# Antibody changes at the surface of SPCG_0205

The target is UPF0297 protein SPCG_0205 from Streptococcus pneumoniae.

Target sequence: MGFTEETVRFKLDDSNKKEISETLTDVYASLNDKGYNPINQIVGYVLSGDPAYVPRYNNARNQIRKYERDEIVEELVRYYLKGQGVDL

Starting antibody Fv, numbered sequentially along each chain: VH: EVQLVESGGGLVKPGGSLRLSCAASGFTFSNHRMHWVRQTPEKRLEWVATISASGSITYFPDSVKGRFTISRDNAKNSLYLQMNSLRAEDTAVYYCARRQILGKNIPGYGMDVWGQGTTVTVSS VL: DIVMTQTPLSLSVTPGQPASISCKSSQRFLSDEDSNFVNWYLQKPGQSPQLLIYYLSERYSGVPDRFSGSGSGTDFTLKISRVEAEDVGVYYCMQMVEYPRTFGGGTKVEIK

The two are predicted to dock like this:
């Protein structure tokens, strides 16, 4: 059989290549538009896991929820340390 | 041909230890969060361990926490489960499974590739 | 721990007829979006589990469109619009919302 599951890709999300940094930037803008303090809300979500910290406005809740919270934290730590000159 | 192959299962007495291995091929192993899942003789599926893609973050249920250790060697495309202080209730078929990636670094949260399983029997 | 309770425990289905499997979580998730992290697996006889549905309702690559997933709150459903012989096996739901990750007890589907 010339067809396998490995060669078939999902069409709906395959072109969505939004990275964590881009997602956080978009979520920040949505929170700011709604009058929240965006840092407070993102930190609240990351620490608690409660998605209510991030509104549904502009699909922000679904966007940030796509990632495991530990992945968000690891990326932030790596980004910060790299910006401080640590060779990662 | 994405593949995961478990090994290291066997018969062991209560209180004993085993180390399971999972060899990955056909995909970029270091990009994937990995899991161990076991299937009991009653056919229940139980999640046993998770390890992040870098290997820095791990999770376990209370039933195995402190007895089991998960690790990975991304240079060797290998995943490991060290099982200590084994009990009769740890008897199961142990599968490794990878977390789905839908595109560049976007998780899908399903376990889309599973190995064939390796059998662990803990008996006197 | 979130307990996922599946019903029925087994189904015997005439070929070509629909089937429906229920999975209920022991508690509501914190938000409706958390329900998106309920997955479904099929284990055919003698095989490892295989992913059918992820993100509540998304079919995995190669899964026929006769399979559909849905749900909200505590109630989740897998439907097979027309059961075929190749659909025989045990179906498991799974929540990936919080740790520990937990599976349902399984539903055996067979052809009568």
């Amino acid at each position: 059989m010339g067809f396998t599951e490995e060669t078939v890709r999902f069409k709906l999300d395959d072109s969505n290549k939004k990275e964590i940094s881009e997602t956080l930037t978009d979520v920040y803008a949505s929170l700011n538009d709604k009058g929240y303090n965006p840092i407070n809300q993102i930190v609240g979500y990351v620490l608690s896991g409660d998605p209510a910290y991030v509104p549904r406005y502009n699909n922000a809740r679904n966007q940030i929820r796509k990632y495991e919270r530990d992945e968000i934290v690891e990326e932030l730590v790596r980004y910060y340390l790299k910006g401080q000159g640590v060779d990662l | 041909e994405v593949q995961l192959v478990e090994s290291g299962g066997g018969l062991v007495k209560p209180g004993g230890s085993l180390r399971l291995s999972c060899a990955a091929s056909g995909f970029t192993f270091s990009n994937h969060r990995m899991h161990w899942v076991r299937q009991t003789p009653e056919k229940r599926l139980e999640w046993v361990a998770t390890i992040s893609a870098s290997g820095s973050i791990t999770y376990f249920p209370d039933s195995v926490k402190g007895r089991f250790t998960i690790s990975r060697d991304n240079a060797k495309n290998s995943l490991y489960l060290q099982m200590n202080s084994l009990r009769a209730e740890d008897t199961a078929v142990y599968y490794c499974a990878r977390r789905q990636i839908l595109g560049k670094n976007i998780p899908g949260y399903g376990m889309d590739v599973w190995g064939q399983g390796t059998t662990v029997t803990v008996s006197s | 721990d979130i307990v996922m309770t599946q019903t029925p425990l087994s189904l015997s289905v005439t070929p070509g007829q629909p089937a429906s499997i229920s999975c209920k979580s022991s508690q509501r998730f914190l938000s409706d979006e958390d329900s998106n992290f309920v997955n479904w697996y099929l284990q055919k006889p003698g095989q490892s589990p295989q992913l059918l549905i992820y993100y509540l309702s998304e079919r995995y690559s190669g899964v026929p469109d006769r399979f559909s997933g849905s749900g909200s709150g505590t109630d989740f459903t897998l439907k097979i619009s027309r059961v075929e012989a190749e659909d025989v096996g045990v179906y498991y739901c799974m929540q990936m919302v919080e740790y520990p990750r937990t599976f349902g007890g399984g539903t055996k589907v067979e052809i009568k």

All structures here are computed, and the effect of each change is inferred from those predictions rather than measured.

## The heavy-chain loops and light-chain CDR-L1 and CDR-L2

Q: What does heavy-chain S56A + I106G + light-chain D32S do to the starting design?

A: The modelled interaction stays about the same, so the start remains the current lead. Heavy-chain glycine 106 loses isoleucine's contact with target K17, while position 56 still only grazes target E74. Light-chain S32 gains a hydrogen bond to target R56, but the pose shifts and heavy-chain R33 loses its salt bridge to target E71. Gains and losses may cancel.

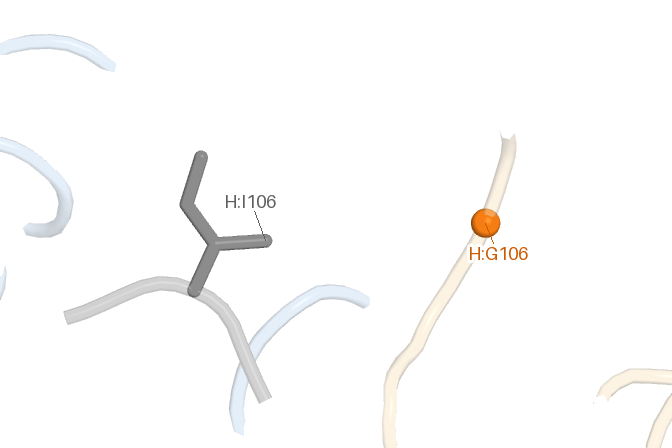
Heavy-chain I106G, with the old binder overlaid on the new pose, the old side chain gray and the new orange; target residues, blue elsewhere, are too distant to draw. In every panel, a dashed line is a polar contact in that particular model; the description keeps to bonds found in a majority of the models.

Q: How does light-chain L30K + S61H fare?

A: It is a slightly better predicted binder and becomes the current lead. Light-chain L30 rested against target D50, whereas lysine hydrogen-bonds to the backbone of target S48, perhaps suiting this polar patch better. Light-chain position 61 makes only glancing contact either way.

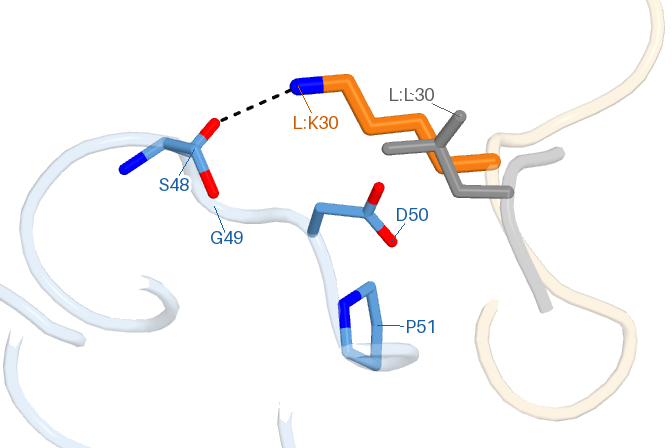
Light-chain L30K beside target S48, G49, D50 and P51.

Q: What about light-chain E33D + H61S?

A: The pair is expected to hurt and is dropped. Light-chain D33 keeps glutamate's salt bridges to target R56 and R61, and S61 makes no steady contact. The shorter acid may pull the antibody out of place, since heavy-chain bonds to target E71 and E74 disappear.

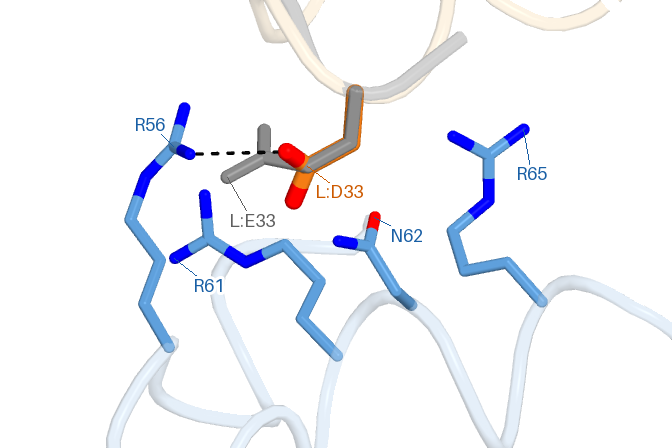
Light-chain E33D with target R56, R61, N62 and R65.

## CDR-H3 and CDR-L1 along target S48 to E68

Q: What follows from heavy-chain S56A + Y109R + light-chain H61S?

A: The modelled interaction gets stronger, making this variant the current lead. Heavy-chain R109 gives up tyrosine's hydrogen bonds to the target backbone but stays against target E68, where a positive charge plausibly fits. Heavy-chain L102 and G103 now engage target K66. Heavy-chain A56 loses serine's hydrogen bond to target E74, and light-chain S61 has no steady partner. No single change can be credited.

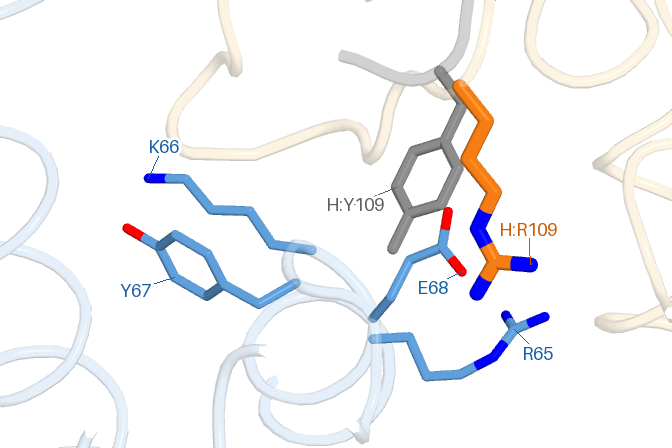
Heavy-chain Y109R with target R65, K66, Y67 and E68.

Q: Where does heavy-chain R109W + light-chain E33D take the design?

A: It is a far poorer predicted binder, and the current lead stands. Tryptophan still contacts target E68 and bonds to the backbone of target K66, but lacks arginine's charge. Light-chain D33 loses the salt bridge to target R61 and the contacts with target R65, and the antibody adopts a different pose.

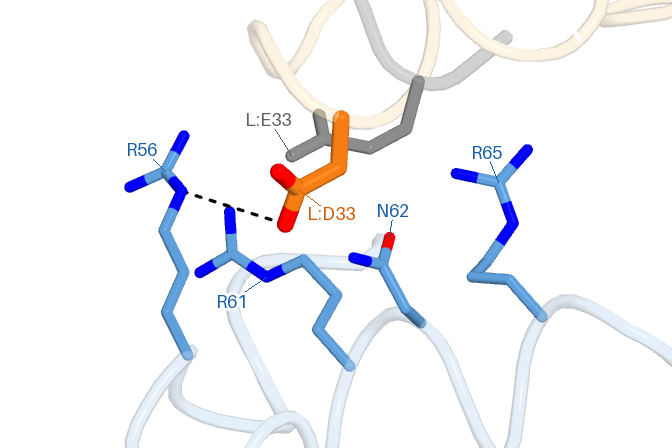
Light-chain E33D among target R56, R61, N62 and R65.

Q: And heavy-chain L102D + light-chain S31Y?

A: These changes are expected to help, and both enter the current lead. Light-chain S31 touched only target P51. Tyrosine lies along target G49, D50 and P51 and hydrogen-bonds to the backbone of S48, probably because glycine and proline offer a ring an accessible surface. Heavy-chain D102 gives up most of leucine's contact with target K66 and Y67, so its contribution is unclear.

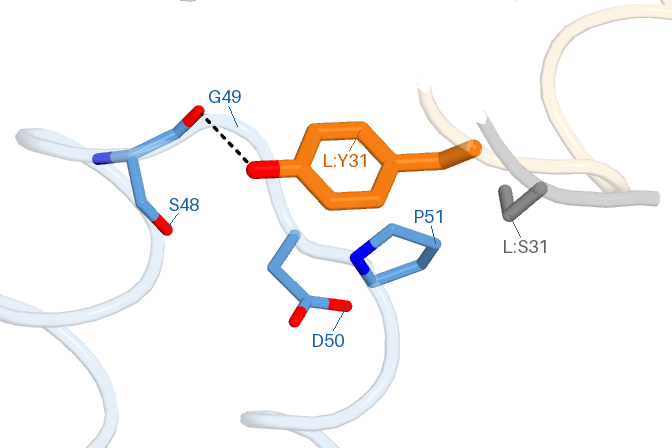
Light-chain S31Y at target S48 to P51, with the old binder overlaid on the new pose.

Q: What happens with heavy-chain R109Y + light-chain Y31S?

A: The modelled interaction gets much weaker, so neither reversion is kept. Serine merely brushes target D50 and P51. Heavy-chain Y109 bonds to the backbone of target R65 and still meets E68, which apparently cannot replace the lost charge and light-chain ring.

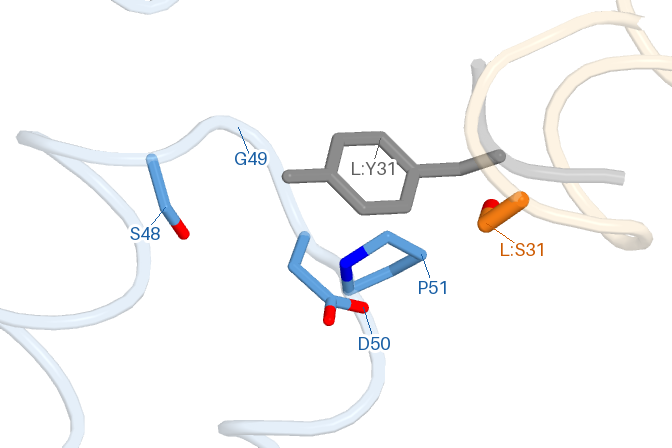
Light-chain Y31S beside target S48 to P51.

Q: How about heavy-chain K104P + R109Y + light-chain Y31S?

A: This variant is a far poorer predicted binder than the current lead. The reversions behave much as before, and proline, like the lysine it replaces, only skims the target. Light-chain E33 also loses its hold on target R65.

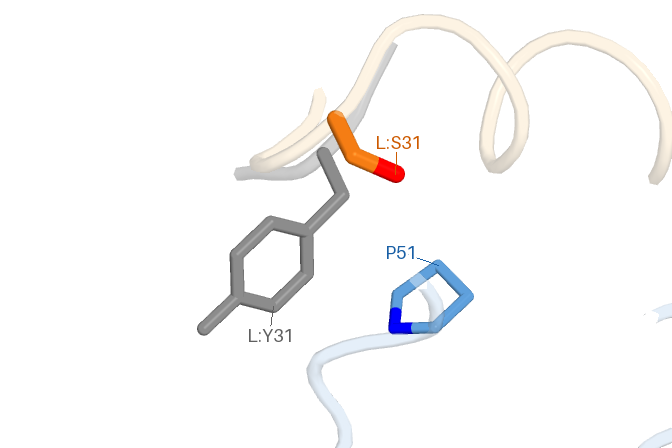
Light-chain Y31S near target P51, with the old binder overlaid on the new pose.

Q: What does heavy-chain G103D + light-chain Y31S do?

A: It is expected to hurt greatly and is set aside. Heavy-chain position 103 trades a faint contact with target K66 for contact with target L12, while light-chain S31 retains only target P51. Heavy-chain R109 is present this time, which suggests that the light-chain tyrosine matters, though G103D may share the blame.

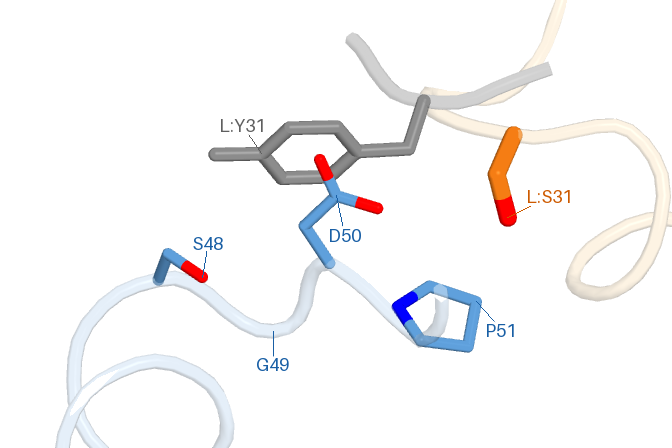
Light-chain Y31S with target S48, G49, D50 and P51.

## The target's arginine cluster and the heavy-chain loops

Q: How does heavy-chain A56N + light-chain E33G compare?

A: It is a poorer predicted binder, leaving the current lead in place. Asparagine gains a hydrogen bond to target E74, but glycine forfeits glutamate's salt bridges to target R56, R61 and R65. Removing an acid from that positive cluster probably outweighs the gain.

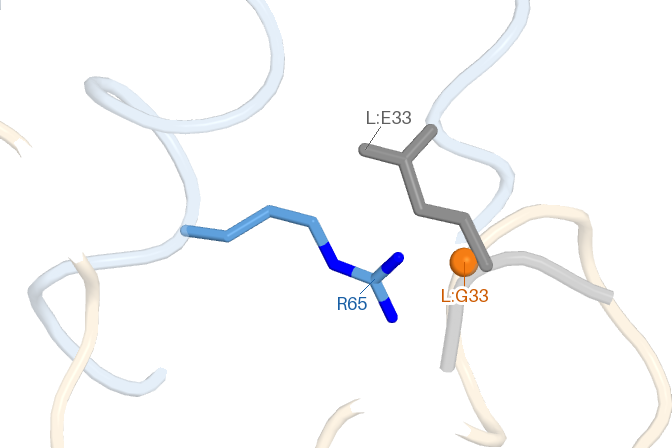
Light-chain E33G near target R65, with the old binder overlaid on the new pose.

Q: What comes of heavy-chain K104W + light-chain E33D?

A: The modelled interaction gets weaker, and the pair is dropped. Tryptophan gains a hydrogen bond to target D13, and aspartate keeps the arginine salt bridges. Light-chain Y31 loses its bond to target S48, but the contacts explain this outcome only partly.

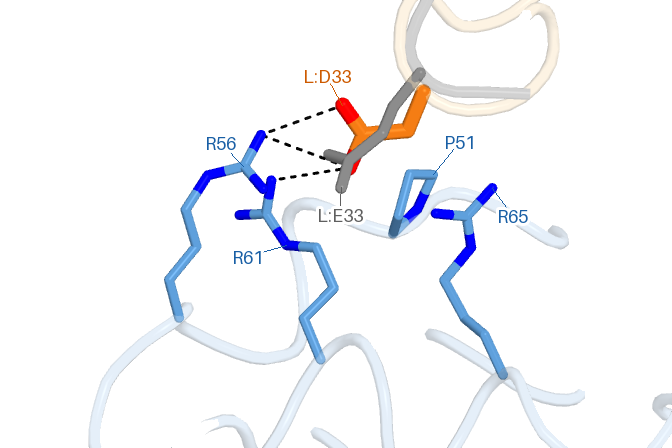
Light-chain E33D with target P51, R56, R61 and R65, the old binder overlaid on the new pose.

Q: And heavy-chain K104Y + R109N?

A: These changes are expected to hurt considerably, and neither is kept. Heavy-chain position 104 remains peripheral, while the short, neutral N109 loses contact with target E68. Heavy-chain R33 also loses its salt bridge to that glutamate, suggesting that R109 helps seat neighbouring loops.

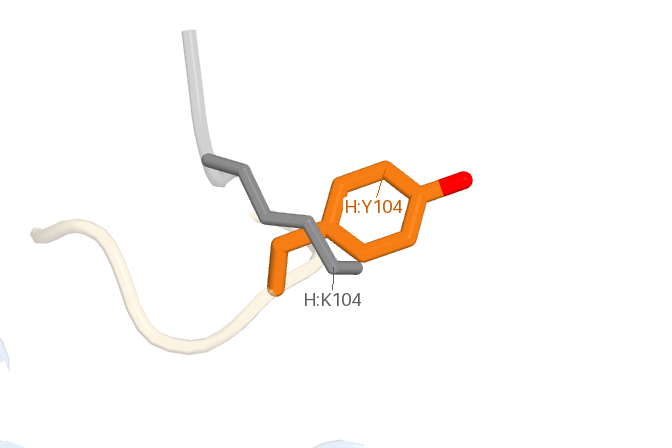
Heavy-chain K104Y, with the old binder overlaid on the new pose and no target residue near enough to draw.

## Light-chain position 31 and the target's acidic patch

Q: What is the effect of heavy-chain S54Y + light-chain Y31K?

A: The variant is a far poorer predicted binder and is discarded. Heavy-chain Y54 trades serine's hydrogen bond to target E74 for one to E75. Light-chain K31 loses target S48 and P51 and sits near target R69, where like charges may repel.

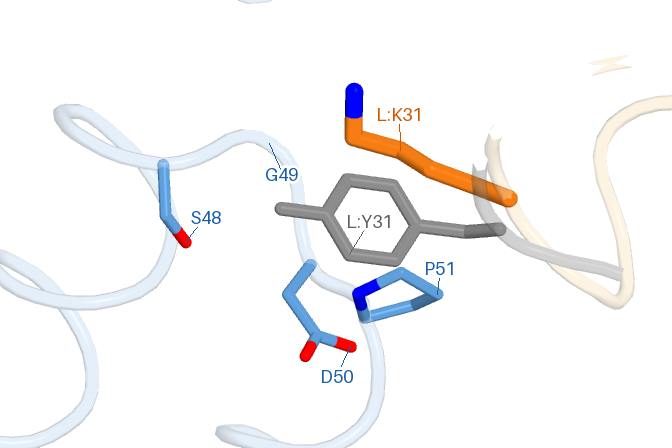
Light-chain Y31K beside target S48 to P51.

Q: What about heavy-chain R99Y + G103D + light-chain Y31R?

A: The modelled interaction gets much weaker, so the current lead stays. Heavy-chain Y99 hydrogen-bonds to target E68 but cannot form arginine's salt bridges to E68 and E71, and heavy-chain D103 makes only faint contacts. Light-chain R31 loses target P51 and approaches target R69. Charge matching appears to suffer on both chains.

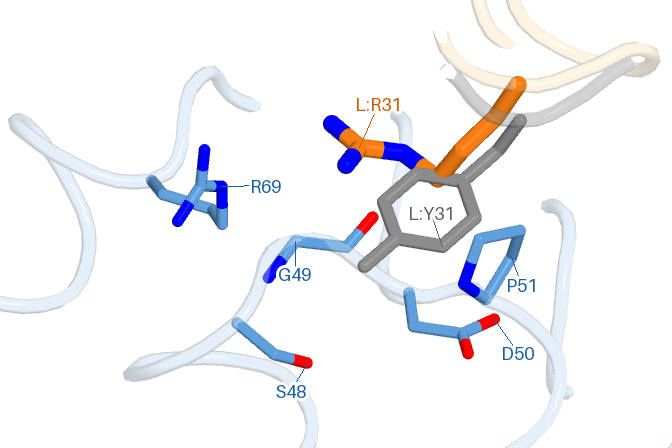
Light-chain Y31R with target S48 to P51 and R69.

## The whole interface

The best design carries heavy-chain S56A + L102D + Y109R and light-chain L30K + S31Y. It is a far better predicted binder than the start, with a confidently modelled interface.

Final sequence: VH: EVQLVESGGGLVKPGGSLRLSCAASGFTFSNHRMHWVRQTPEKRLEWVATISASGAITYFPDSVKGRFTISRDNAKNSLYLQMNSLRAEDTAVYYCARRQIDGKNIPGRGMDVWGQGTTVTVSS VL: DIVMTQTPLSLSVTPGQPASISCKSSQRFKYDEDSNFVNWYLQKPGQSPQLLIYYLSERYSGVPDRFSGSGSGTDFTLKISRVEAEDVGVYYCMQMVEYPRTFGGGTKVEIK

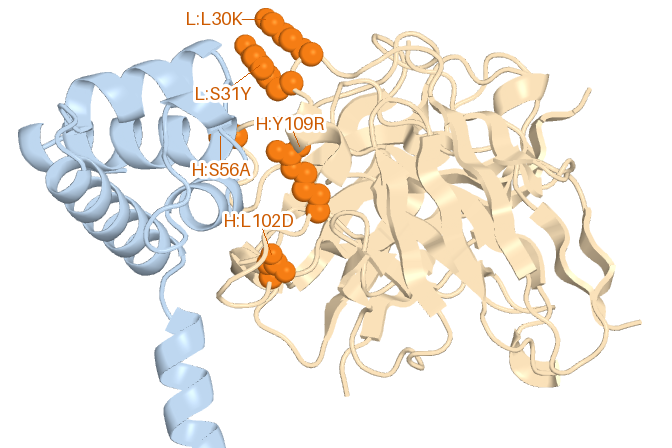
The final complex, with the target pale blue, the binder pale orange and side chains that differ from the start as orange spheres.

The predictions favor matching the target's charged patches. Its acidic E68, D70 and E71 call for arginines at heavy-chain 33, 99 and 109 and light-chain 101, supported by hydrogen bonds from heavy-chain Y59 to target D70 and from heavy-chain S54 to target E74. Its basic R56, R61 and R65 call for light-chain E33 and D34. Target S48 to P51 suits light-chain Y31, which offers both a flat ring and a hydrogen bond.

Although the changes came in combinations, the predictions argue against serine or a positive charge at light-chain 31, aspartate or glycine at light-chain 33, and neutral replacements for heavy-chain R99 or R109. They favor preserving this core over gaining contacts around target D13 and K17, which repeatedly appear without any predicted benefit.